The target is the addiction module toxin RelE, from bacteria.

Target sequence: MTQPLIVRAEAEADLAASKLWYDEQHEGLGARFVEEVDATFRRIEANPMAFSFVRGKLRRALVQRFPFGVFYVLTEPHIVVAAVLHAARDPRLWGKRQGAAR

Starting nanobody, numbered sequentially along the chain: QVQLVESGGGSVQAGGSLRLSCAASGKTFSISQMGWFRQAPGKEREGVAALGKFFGKAYYADSVKGRFTVSLDNAKNTVYLQMNSLKPEDTALYYCAARGDYSRNVDAASLADYWGQGTQVTVSA

The predicted pose of the binder on its target:
């Protein structure tokens, strides 16, 4: 079986905020953003070790076409998505989410 | 805490349709995903369908794909299961389930935080 991918409540909140922001820029753009994030989840599920560490045990997979990263940890038996944040944000802020992914 | 109440079960002839409903009440803001499980006599409980409140993408067991449709009314905190082309092998006690985290597959819905009491679906030949 593939490792189950779990999206933490904080990461879902990140997505909701960003989707709303993109929808305010252009109708339907938020939906396209969420689609690309979902595609990124699929890439992580296909090969959870493919993406580099960015801090401690936290890994980052970049979202295509949008300047966002999906931040996750591997915690057997799960893949835990701890954040979905703008890729240009200070990497030190990502560490706060790593502990919550346990 | 969250309470789940199923309705819509009953008896139907093979080829028929039923629509199950599950209303959530209580601290529903803590729910990220809702779904359906079923258990036939002498068998283990199995995941049937799941739907995330944010992602909106539905996941189905292979045995029901193309015949069952899960949907969610966020305003009413109610998940539905439209069951079409019913077969005798769909006969089971159907449970509503909810969880605080979002899982991308039906199997992980077994990690549900809340369960309903179940509603019986009986499909006669």
């Amino acid at each position: 079986m593939t490792q189950p991918l779990i999206v933490r409540a904080e990461a879902e909140a990140d997505l909701a905020a960003s989707k709303l922001w993109y929808d305010e820029q252009h109708e339907g753009l938020g939906a396209r953003f969420v689609e690309e994030v979902d595609a990124t989840f699929r890439r992580i599920e296909a090969n959870p070790m493919a993406f580099s560490f960015v801090r401690g045990k936290l890994r980052r997979a970049l979202v295509q076409r949008f300047p966002f990263g999906v931040f996750y940890v591997l915690t057997e038996p799960h893949i835990v998505v701890a954040a979905v944040l703008h890729a240009a944000r200070d990497p030190r802020l990502w560490g706060k989410r790593q502990g919550a992914a346990r | 805490q969250v309470q789940l109440v199923e309705s819509g079960g009953g008896s139907v002839q093979a080829g028929g349709s039923l629509r199950l409903s599950c209303a959530a009440s209580g601290k529903t803001f803590s729910i990220s995903q809702m779904g359906w499980f079923r258990q036939a006599p002498g068998k283990e409980r199995e995941g049937v369908a799941a739907l995330g409140k944010f992602f909106g993408k539905a996941y189905y067991a292979d045995s029901v794909k193309g015949r069952f449709t899960v949907s969610l009314d966020n305003a009413k905190n109610t998940v539905y299961l439209q069951m079409n082309s019913l077969k005798p092998e769909d006969t089971a006690l159907y449970y509503c389930a909810a969880r605080g985290d979002y899982s991308r597959n039906v199997d992980a819905a077994s990690l549900a935080d809340y369960w309903g009491q179940g509603t019986q679906v009986t499909v006669s030949a």

All structures and binding outcomes here are computed predictions, and none has been tested by experiment.

## Round 1: S32Y

The predicted effect of S32Y on binding is negative. In the nanobody's CDR1 loop, S32 donates a hydrogen bond to the target's helical E12, and with tyrosine the complex cannot be modelled reliably. Both residues carry a hydroxyl, but tyrosine holds it beyond a bulky ring, probably too far out for this contact.

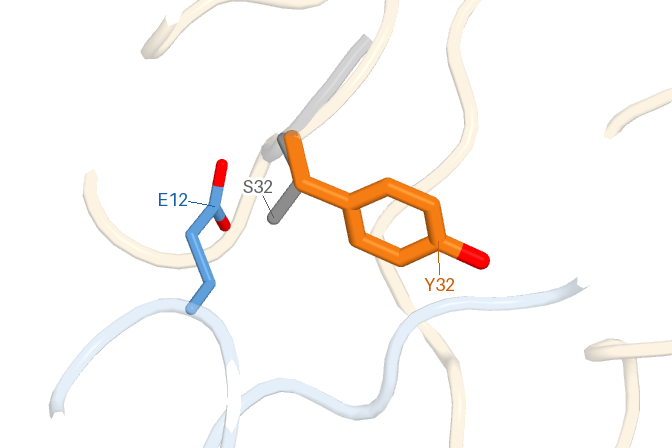
S32Y is overlaid on the earlier pose near target E12, with the old side chain gray, the new one orange and target residues blue. Only one of the repeated predictions is pictured each time, with dashes for its possible hydrogen bonds; some don't hold up in repeat predictions, and the text doesn't count them.

## Round 2: N105Y

Versus the best design so far, still the starting one, N105Y is predicted to bind worse. N105, in CDR3, only grazes the target's P4. Tyrosine yields no dependable binding arrangement, so there may be little room here for a ring.

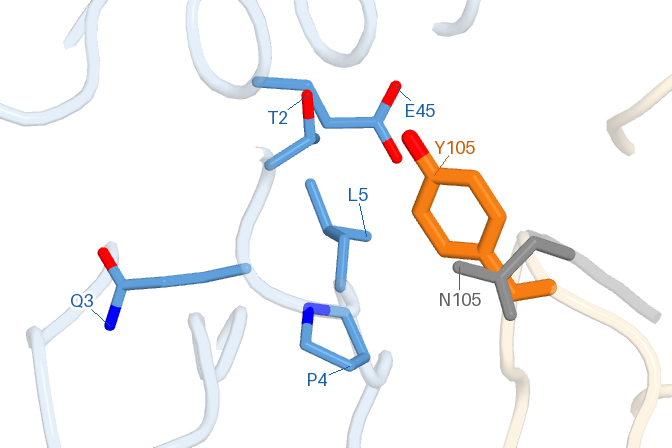
N105Y is shown with target T2, Q3, P4, L5 and E45.

## Round 3: R104L

With R104L in place, the nanobody is expected to underperform the best design so far. R104, in CDR3, forms a backbone hydrogen bond with target L5, rests against L5, F41 and E45, and makes salt bridges to D38 and E45, although the positive R42 is nearby. Leucine could supply hydrophobic contact but no charge, which may explain why its placement is uncertain.

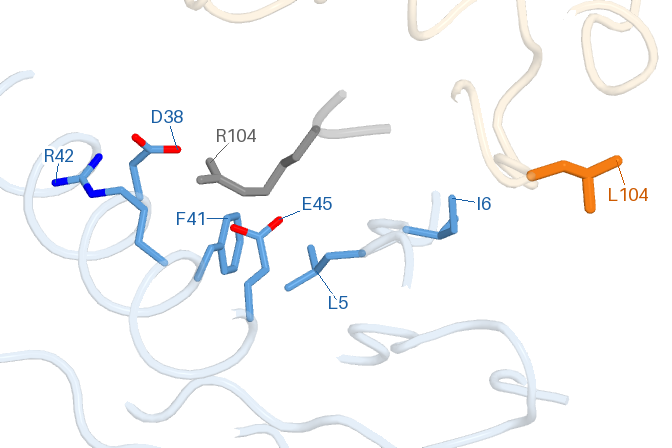
R104L is overlaid on the earlier pose among target L5, D38, F41, R42 and E45.

## Round 4: N105S

For N105S, the prediction is greatly enhanced binding. Serine brushes target P4 just as asparagine does, and elsewhere the nanobody's F55 loses contact with target V7. These contacts do not explain the gain, though a smaller side chain may let CDR3 settle more comfortably. N105S is carried forward.

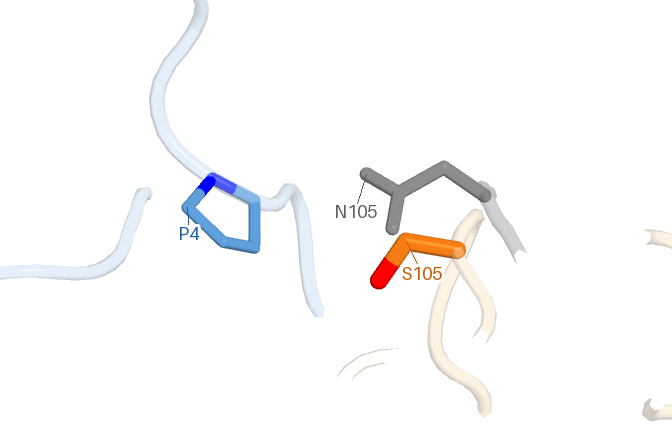
N105S is shown beside target P4.

## Round 5: S105L

Modelled target engagement with S105L is sharply reduced relative to the best design so far. Serine's faint contact with target P4 gives way to a complex with no trustworthy pose. Serine outranks asparagine, tyrosine and leucine here, which suggests that a small side chain suits the position.

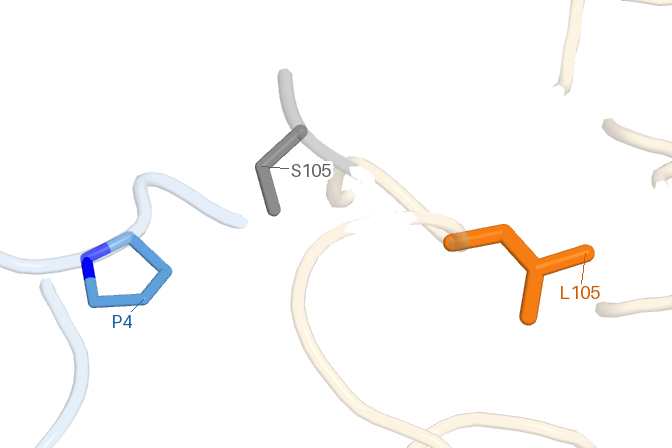
S105L is overlaid on the earlier pose beside target P4.

## Round 6: S110Y

The computed effect of S110Y on binding is negative. S110, in CDR3, hardly reaches the target's strand residue H78, whereas tyrosine lies against it and forms a hydrogen bond. The contacts leave the decline unexplained, a reminder that added interactions need not improve a design.

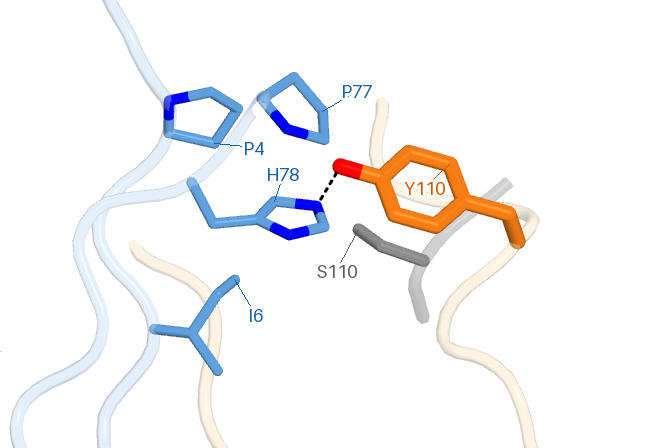
S110Y is shown with target P4, I6, P77 and H78.

## Round 7: R104E

Compared with the best design so far, R104E is predicted to bind worse. Glutamate keeps the backbone bond and packing with target L5 but loses the packing with F41 and E45. It gains a salt bridge to target R42 while facing the like charges of D38 and E45, arginine's former partners. Nanobody F55 also shifts from target V34 to V7. Pairing with R42 apparently cannot offset putting an acid into an acidic patch.

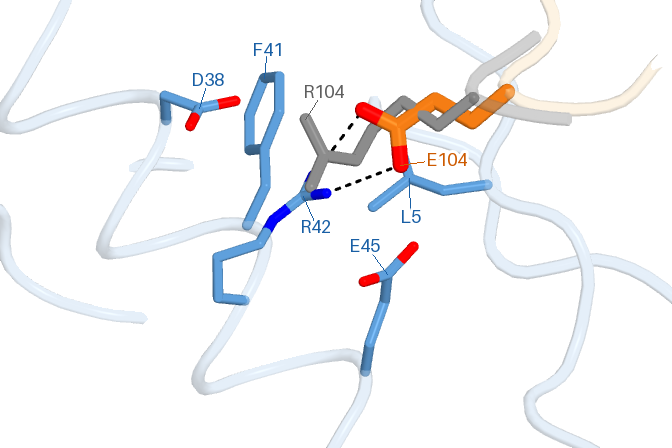
R104E is shown among target L5, D38, F41, R42 and E45.

## Round 8: F55L

With F55L, the nanobody is expected to fall far short of the best design so far. F55, in CDR2, nestles against L15, V34 and F41, a hydrophobic patch on the target's helices. The leucine variant cannot be placed with confidence. Leucine is also hydrophobic, so the patch probably needs the size or flat face of the ring.

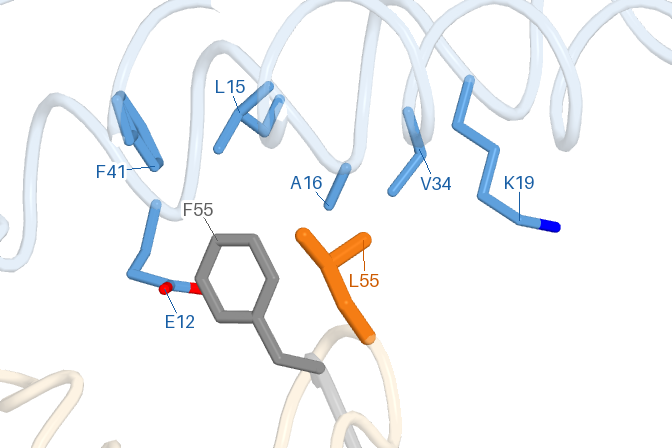
F55L is shown with target E12, L15, A16, K19, V34 and F41.

## Round 9: R104K

The prediction for R104K is much weaker binding. Lysine preserves the positive charge, yet the model finds no reliable pose. Arginine is longer and ends in a flat guanidinium group that donates hydrogen bonds in several directions, so it may span target D38 and E45 in a way lysine cannot.

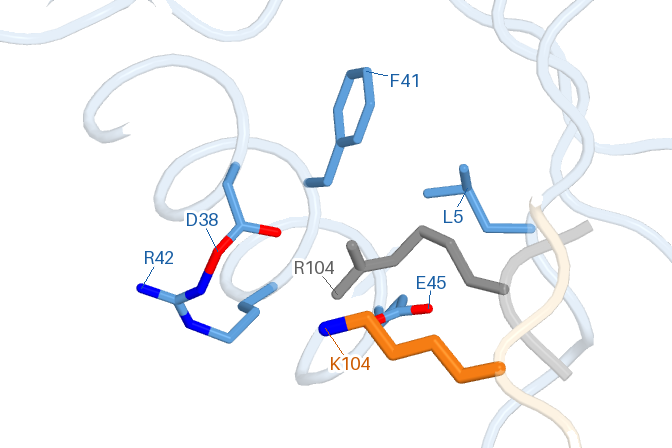
R104K is shown among target L5, D38, F41, R42 and E45.

## Round 10: R104A

Predicted engagement with the target drops steeply with R104A. Alanine removes both the charge that pairs with target D38 and E45 and the long stem that can lie along L5 and F41. Its backbone could still bond to L5, but the uncertain pose suggests that this is not enough.

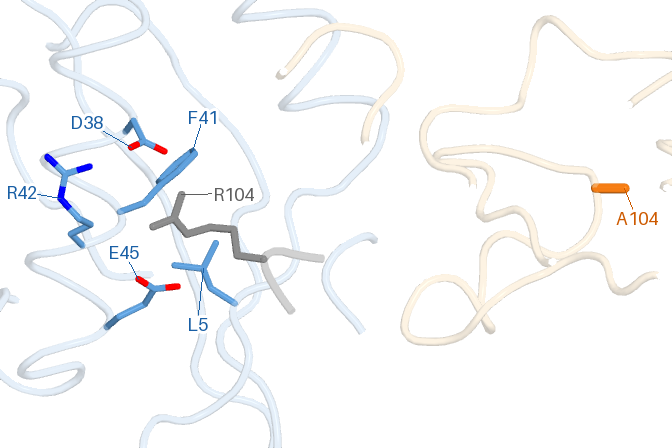
R104A is overlaid on the earlier pose among target L5, D38, F41, R42 and E45.

## Round 11: R104W

The modelled effect of R104W on binding is strongly negative. Tryptophan offers ample surface for target L5 and F41, but it is rigid and cannot form the salt bridges to D38 and E45. No credible pose emerges. Taken together, the swaps at 104 suggest that arginine's charge and shape both matter.

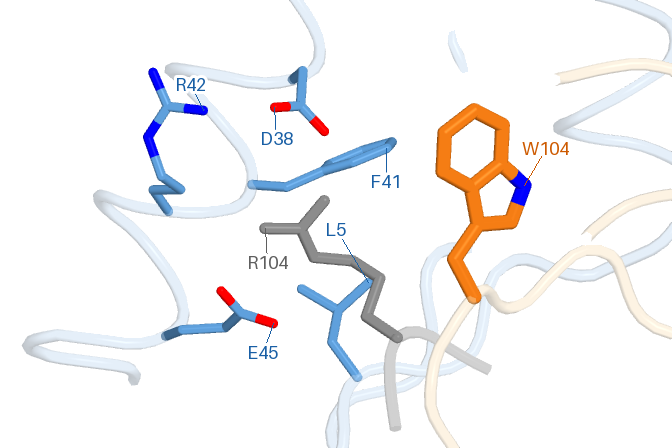
R104W is shown among target L5, D38, F41, R42 and E45.

## Round 12: F54Y

Against the best design so far, F54Y is predicted to bind far worse. F54, in CDR2, sits against the target's helical E12, L15, A16, K19 and V34. Tyrosine adds only a hydroxyl, yet the binding arrangement becomes uncertain. The site may lack room for that group or a partner to bond with it.

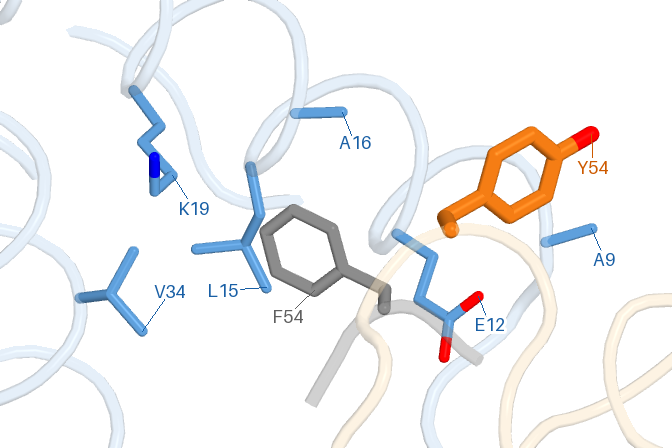
F54Y is shown with target A9, E12, L15, A16, K19 and V34.

## Round 13: S103A

With S103A in place, the nanobody is expected to outperform the best design so far. This CDR3 position only skims the target's strand residues L5 and I6, before and after the swap, so the contacts offer no explanation. A small methyl group may suit those hydrophobic neighbours better than a hydroxyl does. S103A is kept alongside N105S.

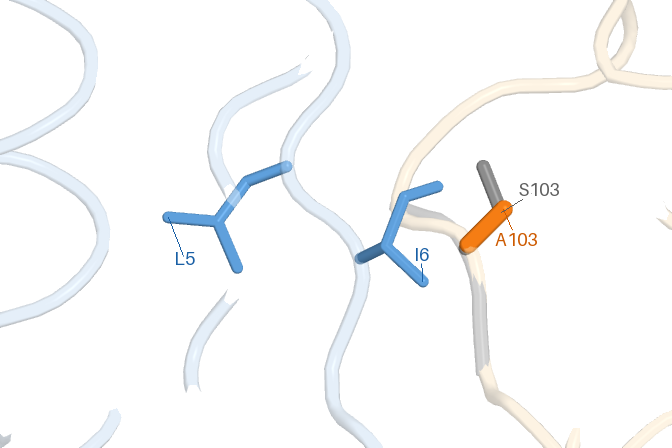
S103A is shown beside target L5 and I6.

## Round 14: Y102S

For Y102S, the computed verdict is greatly reduced binding. Y102, in CDR3, shares a backbone hydrogen bond with target V7 and also leans against that residue. The serine variant has no dependable pose. Serine can make the same backbone bond in principle, so the missing ring is the likely cause.

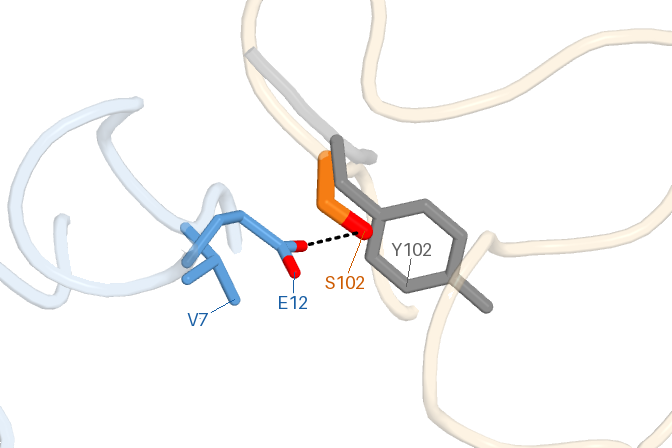
Y102S is shown with target V7 and E12.

## Round 15: A103N

Modelled target engagement with A103N falls well below that of the best design so far. Asparagine presses against target I6, which alanine only skims along with L5. The closer contact may be costly because it brings a polar amide against a hydrophobic side chain. Alanine, the least polar residue tried here, remains in place.

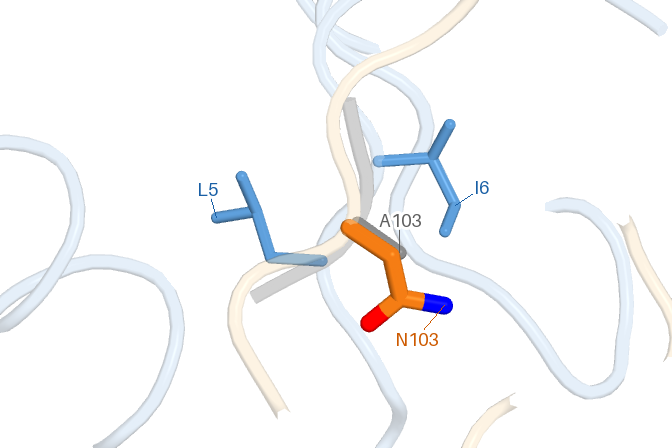
A103N is shown beside target L5 and I6.

## Round 16: D101G

The predicted effect of D101G on binding is positive. D101, in CDR3, contacts target I6 and R8, with a salt bridge to R8 and a hydrogen bond to the backbone of A9. Glycine gives these up and only brushes V7, R8, A9 and E12.

CDR2 rearranges too. Nanobody F55 gains contact with target E12 and A16, F54 loses its packing with E12, L15 and A16, and K57 forms a salt bridge with target D38. Glycine's small size and flexibility may allow a better overall fit, outweighing the lost bonds. D101G joins S103A/N105S.

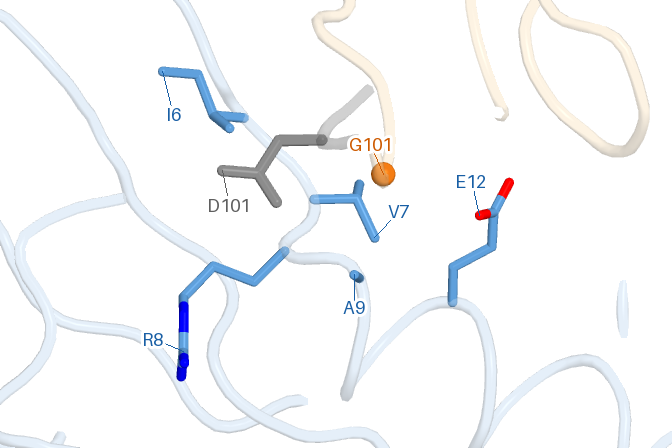
D101G is shown with target I6, V7, R8, A9 and E12.

## Round 17: Y102S

Versus the best design so far, now carrying G101, Y102S is predicted to bind far worse. Serine keeps the backbone bond with target V7 and adds a hydrogen bond to E12, but loses the ring's packing against both. Nanobody F54 regains target L15 and A16, F55 leaves A16, and K57 moves away from target R42. As in round 14, the ring appears to supply something a small polar residue cannot.

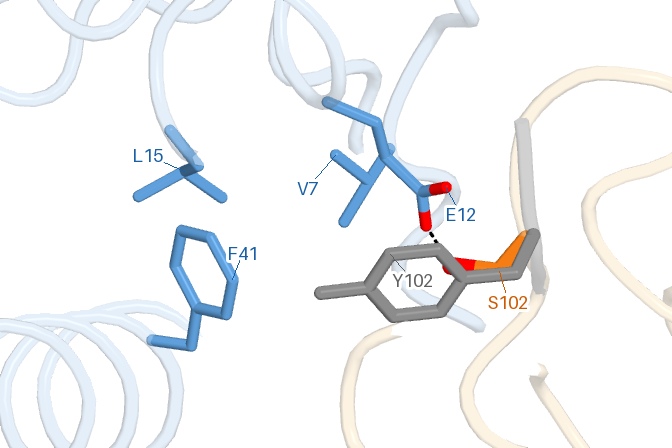
Y102S is shown with target V7, E12, L15 and F41.

## Round 18: F54L

With F54L in place, the nanobody is expected to rank far below the best design so far. F54 now only grazes target E12, whereas leucine settles against E12, L15, K19 and V34. Nanobody F55 trades target E12 and A16 for D38 and F41, R104 gains packing with target E45, and K57 loses its salt bridge to target D38. Leucine may undo the CDR2 arrangement that accompanies G101, so even a residue with little direct contact can matter.

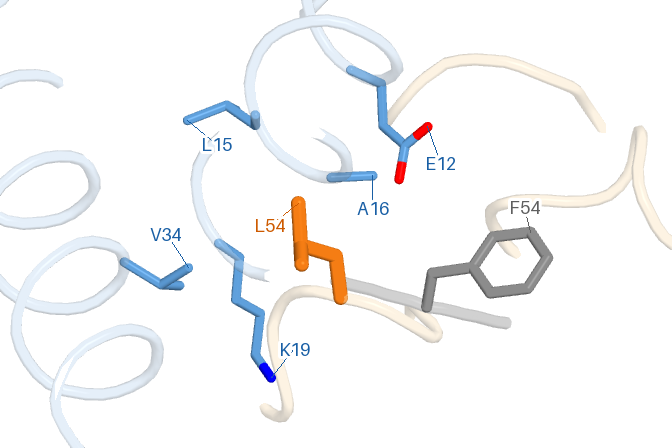
F54L is shown with target E12, L15, A16, K19 and V34.

## The final design

The best design overall carries D101G/S103A/N105S. It is predicted to bind far better than the starting nanobody, and its interface is modelled with confidence.

Final sequence: QVQLVESGGGSVQAGGSLRLSCAASGKTFSISQMGWFRQAPGKEREGVAALGKFFGKAYYADSVKGRFTVSLDNAKNTVYLQMNSLKPEDTALYYCAARGGYARSVDAASLADYWGQGTQVTVSA

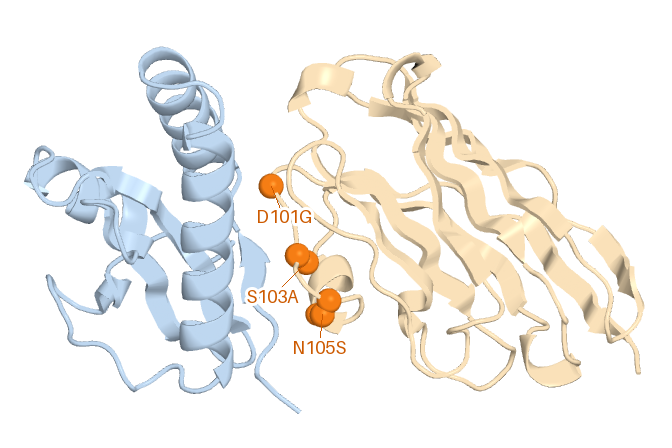
The final complex shows the target in pale blue and the nanobody in pale orange, with the D101G/S103A/N105S side chains as orange spheres.

## What this target wants

The predictions favor a CDR3 that runs along the target's strand, with backbone hydrogen bonds from nanobody Y102 to target V7 and from R104 to target L5. Position 102 does better with tyrosine's ring, which covers target V7 and E12, than with serine. Position 104 prefers arginine over every alternative tried, probably because it both packs against target L5 and F41 and pairs with D38 and E45.

Between and beside these anchors, the models favor small residues: glycine at 101, alanine at 103 and serine at 105. Each accepted swap shrinks a side chain in this stretch.

Against the target's helices, the predictions favor phenylalanine at nanobody positions 54 and 55, with F55 covering target E12, L15, A16, K19 and V34, and serine at 32 to bond with E12. Other contacts are never tested by a swap: nanobody K57 pairs with target D38, D113 pairs with target R102, A108 rests on target P4 and I6, and L111 on target H78.

The predictions argue against replacing R104, even with lysine, exchanging either CDR2 phenylalanine for leucine, enlarging 103 or 105, and putting tyrosine at 32, 54 or 110. Extra contacts alone are a poor guide, since several swaps that add them still lower the predicted binding.